User: The target is an EXS domain-containing protein from Didymosphaeriaceae.

Target sequence: MPLFAPLTLYTAHILRLRNLIHRCIKALNRARPAFLALLTSCPADPSPAQLHPFLNYVEIRFAIGLNIREYWAWRAVLAVVRRWGDTAWWVAGLLWAAVGCWVLGRGV

Starting minibinder: SRELNRRQRRLIRQALRDIRAVESDKSLSKAEKRRDLQRLERKYDARFAELIAEAAEDPDISESELGMLRFAQAGLGFLLKDMADMLDEYRRI

In silico complex, binder last:
């Protein structure tokens, strides 16, 4: 039955995204002190190199936001696939019951 | 000037201590921490606005020095807003 293969692929991808989000959050926490140091140093006319701690923090935070959006998108896809899979299973069960009733009805 | 830089550094260090206090307080729920970070955002935005207003009245303060204060205000505000927003986004994962 092919319906189990897509579910495992979707679940594996969702878990990979969750793990990536956790790693990115750790990277964000590591980048925060340099950003705070920039704010404390009070540069009068900062060069692009002096702004690197701010730009690095923003880049990591943006990446986290994108991965969170993708995570929830795949969670929604998984929920739809499971719902349609459950519906298909119920329909198959009803069809088996109908065939059984039809066969028994014909026996007499 | 030196006094302006000292006041700015003091505000940033105070903000850092307040942020650590909120983050480390295990008695607070994530919703309570979010509200506290939003309160800190408003607090320090107002304190920097006062400092900027005082600096703007002083003819000895250059536009570069006012730019530094505005950068620090915006940078700290971004950090506090982002930390609060992240608590909301992350708690659902």

Model: All structures and binding outcomes here are computed predictions, not measurements.

User: Should I prioritize the binder swap Q8E?

Model: There is no particular reason to; predicted binding is about unchanged. Gln8, in the binder's first helix, only grazes target Leu39, and glutamate does likewise. The start remains the baseline.

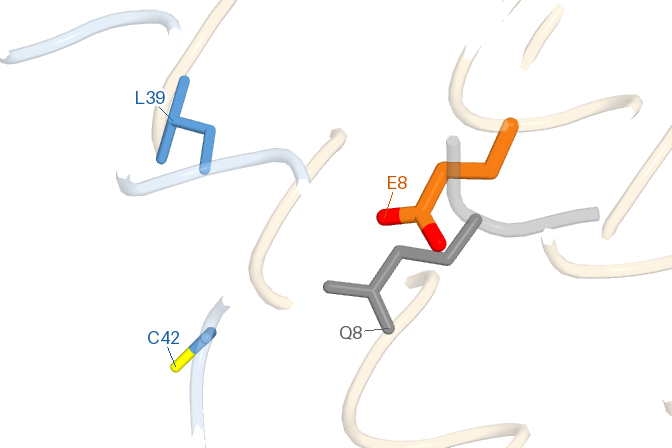
Q8E near target Leu39 and Cys42, with the old side chain gray, the new one orange and target residues blue. These views use one predicted model apiece and draw its polar contacts as dashes; a bond that most other predictions lack is treated as absent in the text.

User: Is I12F likely to strengthen binding?

Model: No, it is predicted to be neutral. Isoleucine and phenylalanine both rest against target Leu39 and Thr40, so the larger ring finds no new partner. Ile12 stays.

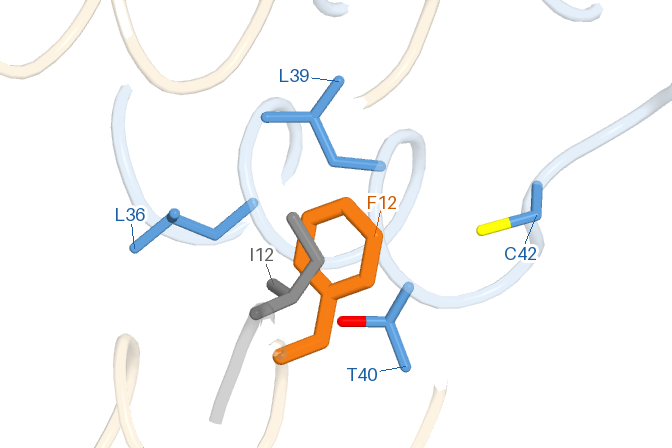
I12F beside target Leu39 and Thr40.

User: How does E89S+Y90D change binding?

Model: It leaves modelled binding about as is, and the baseline stands. In the binder's third helix, Glu89 gives up a salt bridge to target Arg61, while Tyr90 loses its hydrogen bond to target His22 and its packing against His22 and Ile25. A new hydrogen bond from binder Asp82 to target Tyr57 may partly compensate.

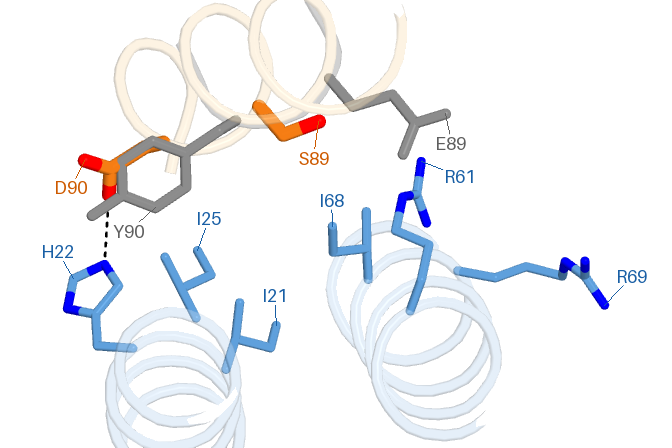
E89S+Y90D near target His22, Ile25 and Arg61.

User: Should I prioritize M68L+G75W?

Model: Not especially; predicted binding hardly moves, so neither swap is kept. Tryptophan reaches target Phe35, Leu39 and Phe54, a hydrophobic patch that glycine scarcely meets. However, Leu68 retains target Cys42 but loses Pro43, and binder Phe71 and Phe78 shed contacts, possibly cancelling the gain.

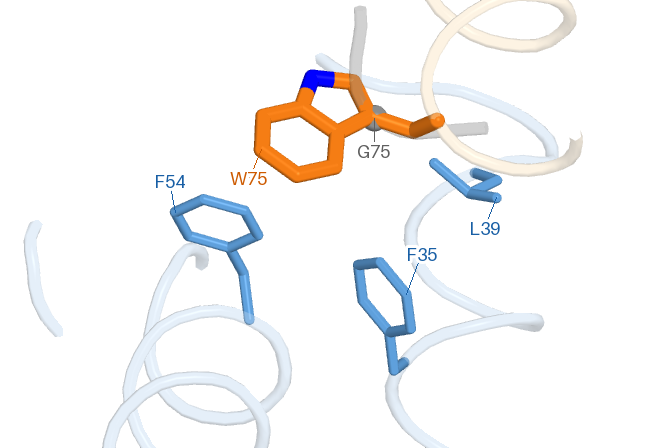
G75W among target Phe35, Leu39 and Phe54.

User: Is R92G likely to strengthen binding?

Model: Yes, the predictions favor it, and it becomes the baseline. Arg92, in the binder's terminal loop, lies against target Trp72, whereas glycine only brushes Tyr71, Trp72 and Arg75. Binder Tyr90 gains contact with target Ile21, suggesting that a more flexible tail settles better.

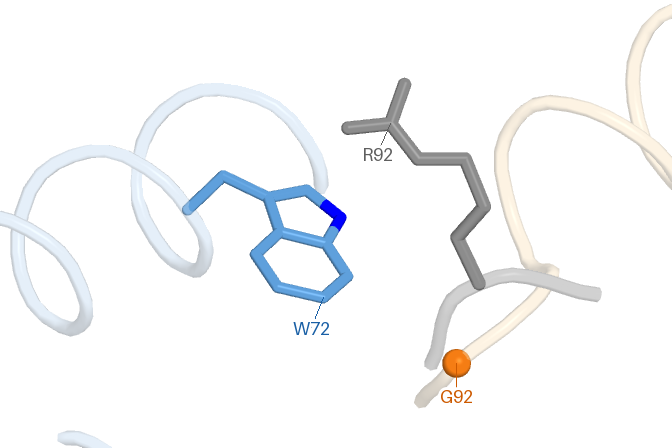
R92G beside target Trp72.

User: What does G92V do to binding?

Model: It sharply erodes predicted binding. Valine restores contact with target Trp72, so contacts alone don't explain the drop. Its branched side chain may restrict a backbone shape that glycine adopts easily. Gly92 stays.

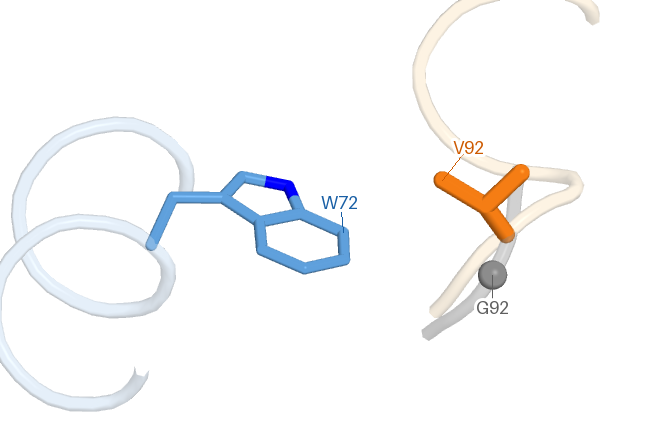
G92V beside target Trp72.

User: Should I prioritize R9K+A72N?

Model: No, deprioritize it; predicted binding falls. Lysine largely loses Arg9's contact with target Thr40. Asn72 keeps alanine's contact with target Leu39 and hydrogen-bonds to its backbone, but binder Gln8 loses its own bond to that backbone, and binder Phe71 leaves target Cys42. Either swap could be responsible, and both are dropped.

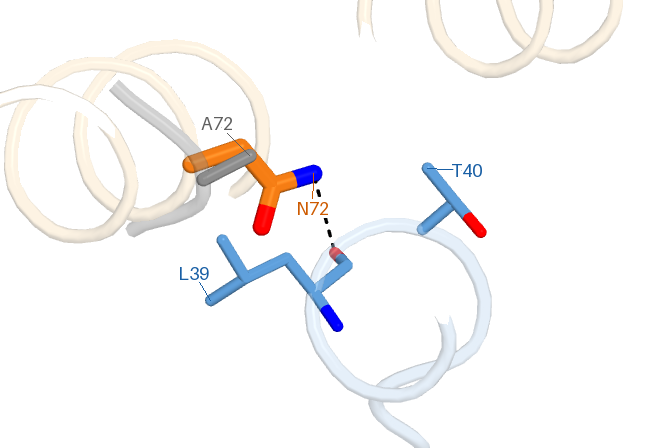
A72N near target Leu39 and Thr40.

User: Is R9A+L79F likely to strengthen binding?

Model: No, it is expected to weaken it, so the baseline holds. Ala9 hardly reaches target Thr40. Phe79 meets the same target residues as leucine: Arg32, Phe35, Leu36 and Tyr57. Its bulk may disturb its neighbors, since binder Met83 and Met86 lose target Arg32 and Leu28, respectively, though neither swap is isolated.

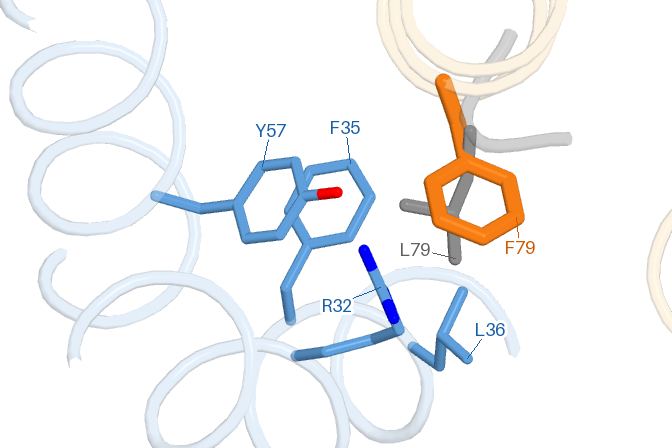
L79F among target Arg32, Phe35, Leu36 and Tyr57.

User: Explain briefly how L76I+M83K changes binding.

Model: It erodes modelled binding and is not kept. Position 76 is only loosely engaged with either side chain. Met83 lies along target Arg32, where lysine brings a like charge, and binder Glu23 loses its salt bridge to that arginine. Repulsion is a plausible contributor.

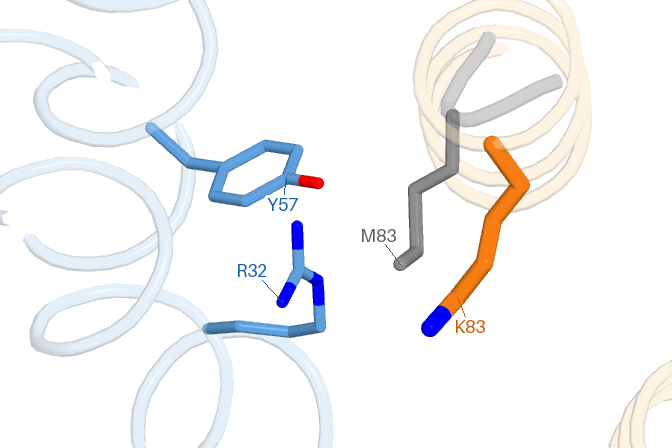
M83K near target Arg32 and Tyr57.

User: Should I prioritize I93L?

Model: No; predicted binding falls, so Ile93 stays. At the binder's tip, isoleucine nestles against target Ile68, Tyr71 and Trp72, with a backbone hydrogen bond to Arg18. Leucine keeps only Tyr71 and adds Ile21. The two are equally large and greasy, so shape seems to matter.

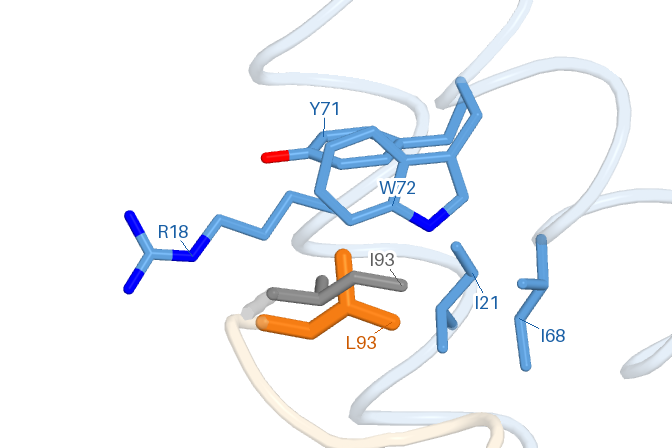
I93L among target Arg18, Ile21, Ile68, Tyr71 and Trp72.

User: Is G75M+I93V likely to strengthen binding?

Model: Yes, predicted binding rises, making this variant the baseline. Flexible Met75 fills the space glycine leaves beside target Phe35, Leu38, Leu39 and Phe54, and binder Phe71 gains target Leu51. Val93 gives up target Arg18 and Ile68 and gains Ile21, but unlike leucine retains both Tyr71 and Trp72. Neither swap can claim sole credit.

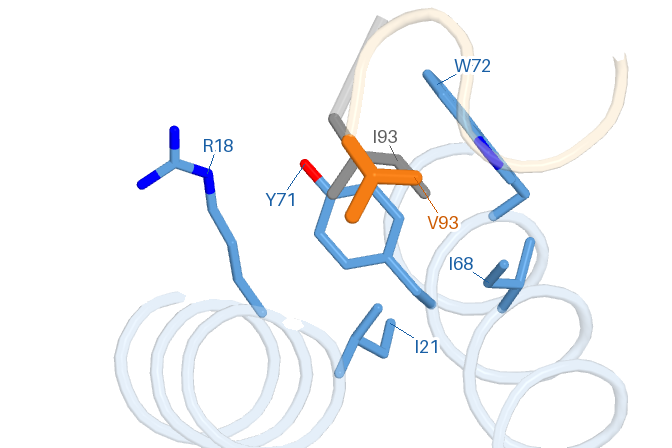
I93V among target Ile21, Tyr71 and Trp72.

User: How does F78Y+D82S change binding?

Model: It boosts predicted binding, and both swaps join the baseline. Tyr78 keeps phenylalanine's contacts with target Phe54, Tyr57 and Val58, but not Arg61. Ser82 trades aspartate's salt bridge to target Arg61 and hydrogen bond to Tyr57 for a backbone hydrogen bond to Arg61. Binder Glu23's bridge to target Arg32, absent from the previous baseline, returns. These mixed changes don't clearly explain the gain.

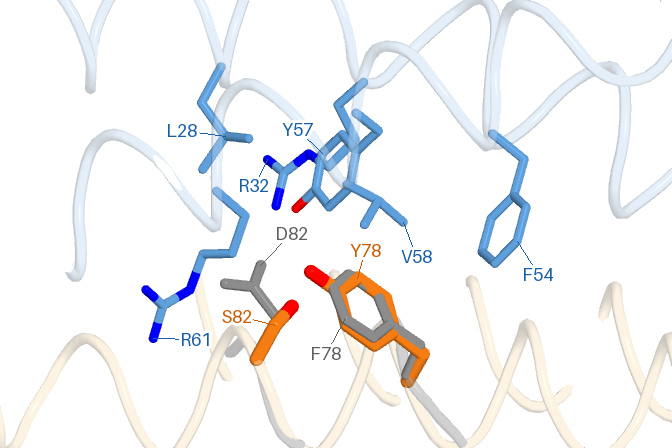
F78Y+D82S near target Phe54, Tyr57, Val58 and Arg61.

User: Should I prioritize K81R?

Model: Nothing argues for it; computed binding is about the same. Both side chains are positive, and neither makes lasting contact with the target. Lys81 stays.

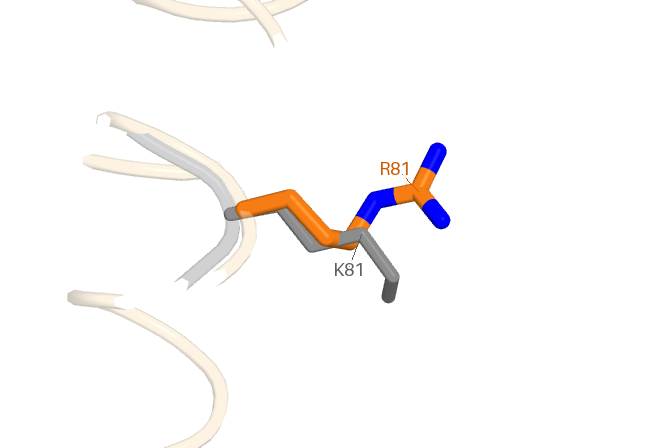
K81R, with no target residue close enough to draw.

User: Is R9L+M83I likely to strengthen binding?

Model: No, it is predicted to be neutral and is not adopted. Leu9 settles against target Thr40 and Cys42, where arginine now only skims Thr40. Ile83, like methionine in this baseline, just grazes target Arg32. Binder Leu79 loses target Tyr57, perhaps offsetting the added contact.

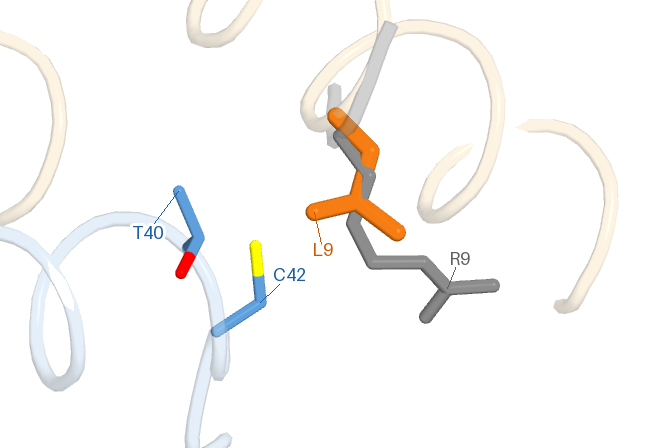
R9L beside target Thr40 and Cys42.

User: What does M86E+R91T do to binding?

Model: It erodes predicted binding, so the baseline stands. Met86 lies against target Arg61 and Ile64. Glutamate abandons both for a salt bridge to target Arg32, while binder Glu23 loses its bridge there. Thr91 gives up only a faint touch on target Trp72, so lost hydrophobic contact at 86 seems the likelier cause.

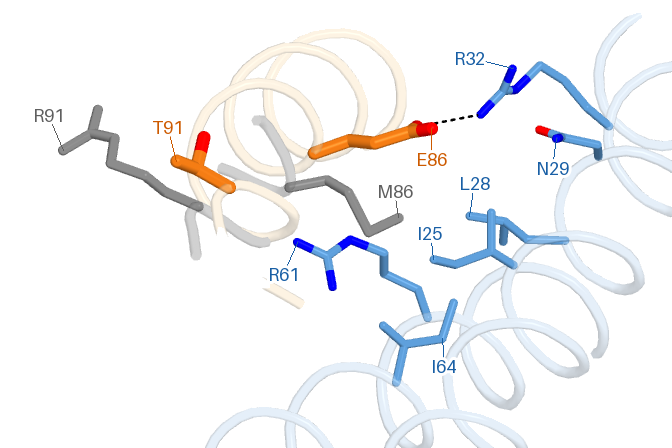
M86E+R91T near target Arg32, Arg61 and Ile64.

User: Should I prioritize I12V+Y78F?

Model: There is no particular reason to; modelled binding holds level, and neither swap is kept. Val12 keeps target Leu39 and adds Thr40. Phe78 meets target Phe54, Tyr57 and Val58 as tyrosine does, plus Arg61, suggesting the ring matters more than the hydroxyl.

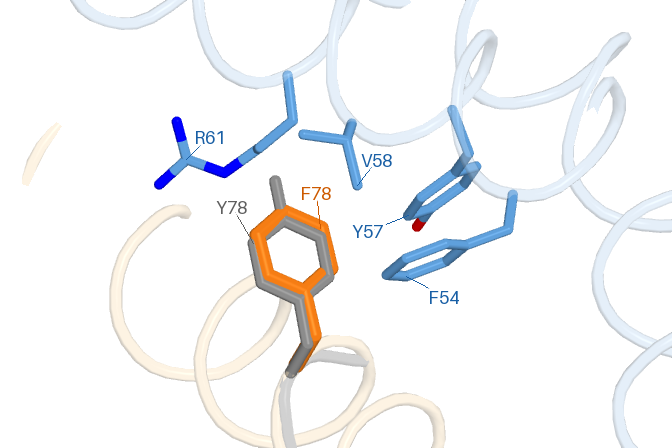
Y78F among target Phe54, Tyr57, Val58 and Arg61.

User: Is L16I likely to strengthen binding?

Model: No, it is expected to be neutral. Leu16 skims target Leu36 and Thr40. Isoleucine sits more snugly against Leu36, and binder Met83 regains target Arg32, apparently too little to matter. Leu16 stays.

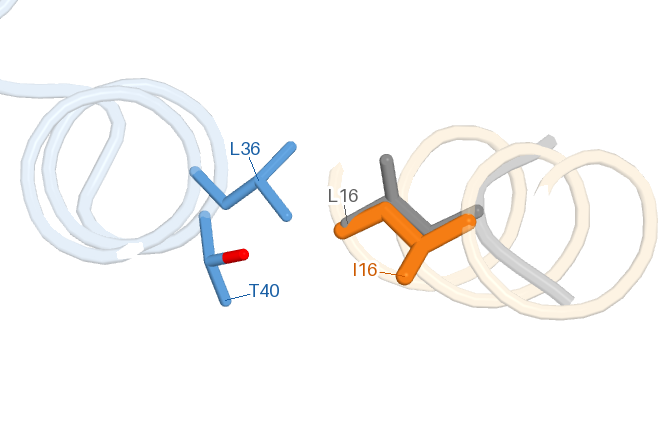
L16I near target Leu36 and Thr40.

User: Which design is best overall?

Model: The one carrying G75M+F78Y+D82S+R92G+I93V. It is predicted to bind far better than the start, with a confidently modelled interface.

Its sequence: SRELNRRQRRLIRQALRDIRAVESDKSLSKAEKRRDLQRLERKYDARFAELIAEAAEDPDISESELGMLRFAQAMLGYLLKSMADMLDEYRGV

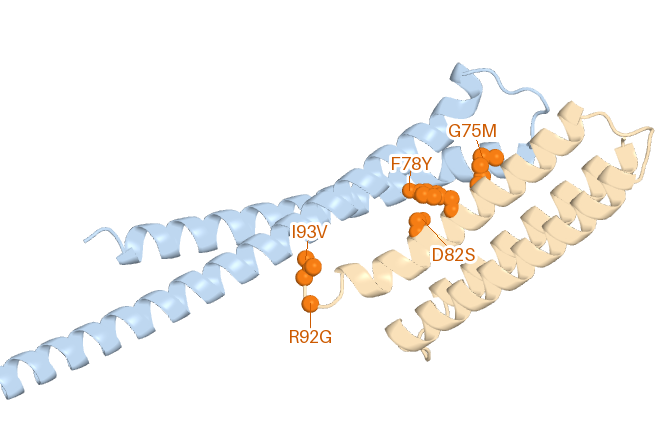
The final complex, with the target pale blue, the binder pale orange and side chains that differ from the start as orange spheres.

User: What does this target want from a binder?

Model: The predictions favor a hydrophobic face on the binder's third helix. Met75 covers target Phe35, Leu39 and Phe54, flanked by binder Phe71 and Leu79, while Met68 meets the target loop from Cys42 to Ala44. An aromatic ring at 78 suits target Phe54, Tyr57 and Val58, and Met86 lies against target Arg61 and Ile64.

At the binder's tail, they favor glycine at 92, the one improvement isolated by a single swap, and valine or isoleucine at 93 against target Tyr71 and Trp72. Among polar contacts, the best design pairs binder Ser82 with target Arg61 and binder Glu23 with target Arg32. Binder positions 12, 16, 81, 89 and 90 tolerate the swaps tried.

The predictions disfavor valine at 92 most strongly, and also leucine at 93. With less certainty, because each comes paired with another swap, they argue against asparagine at 72, phenylalanine at 79, a positive charge at 83 beside target Arg32, and glutamate in place of Met86.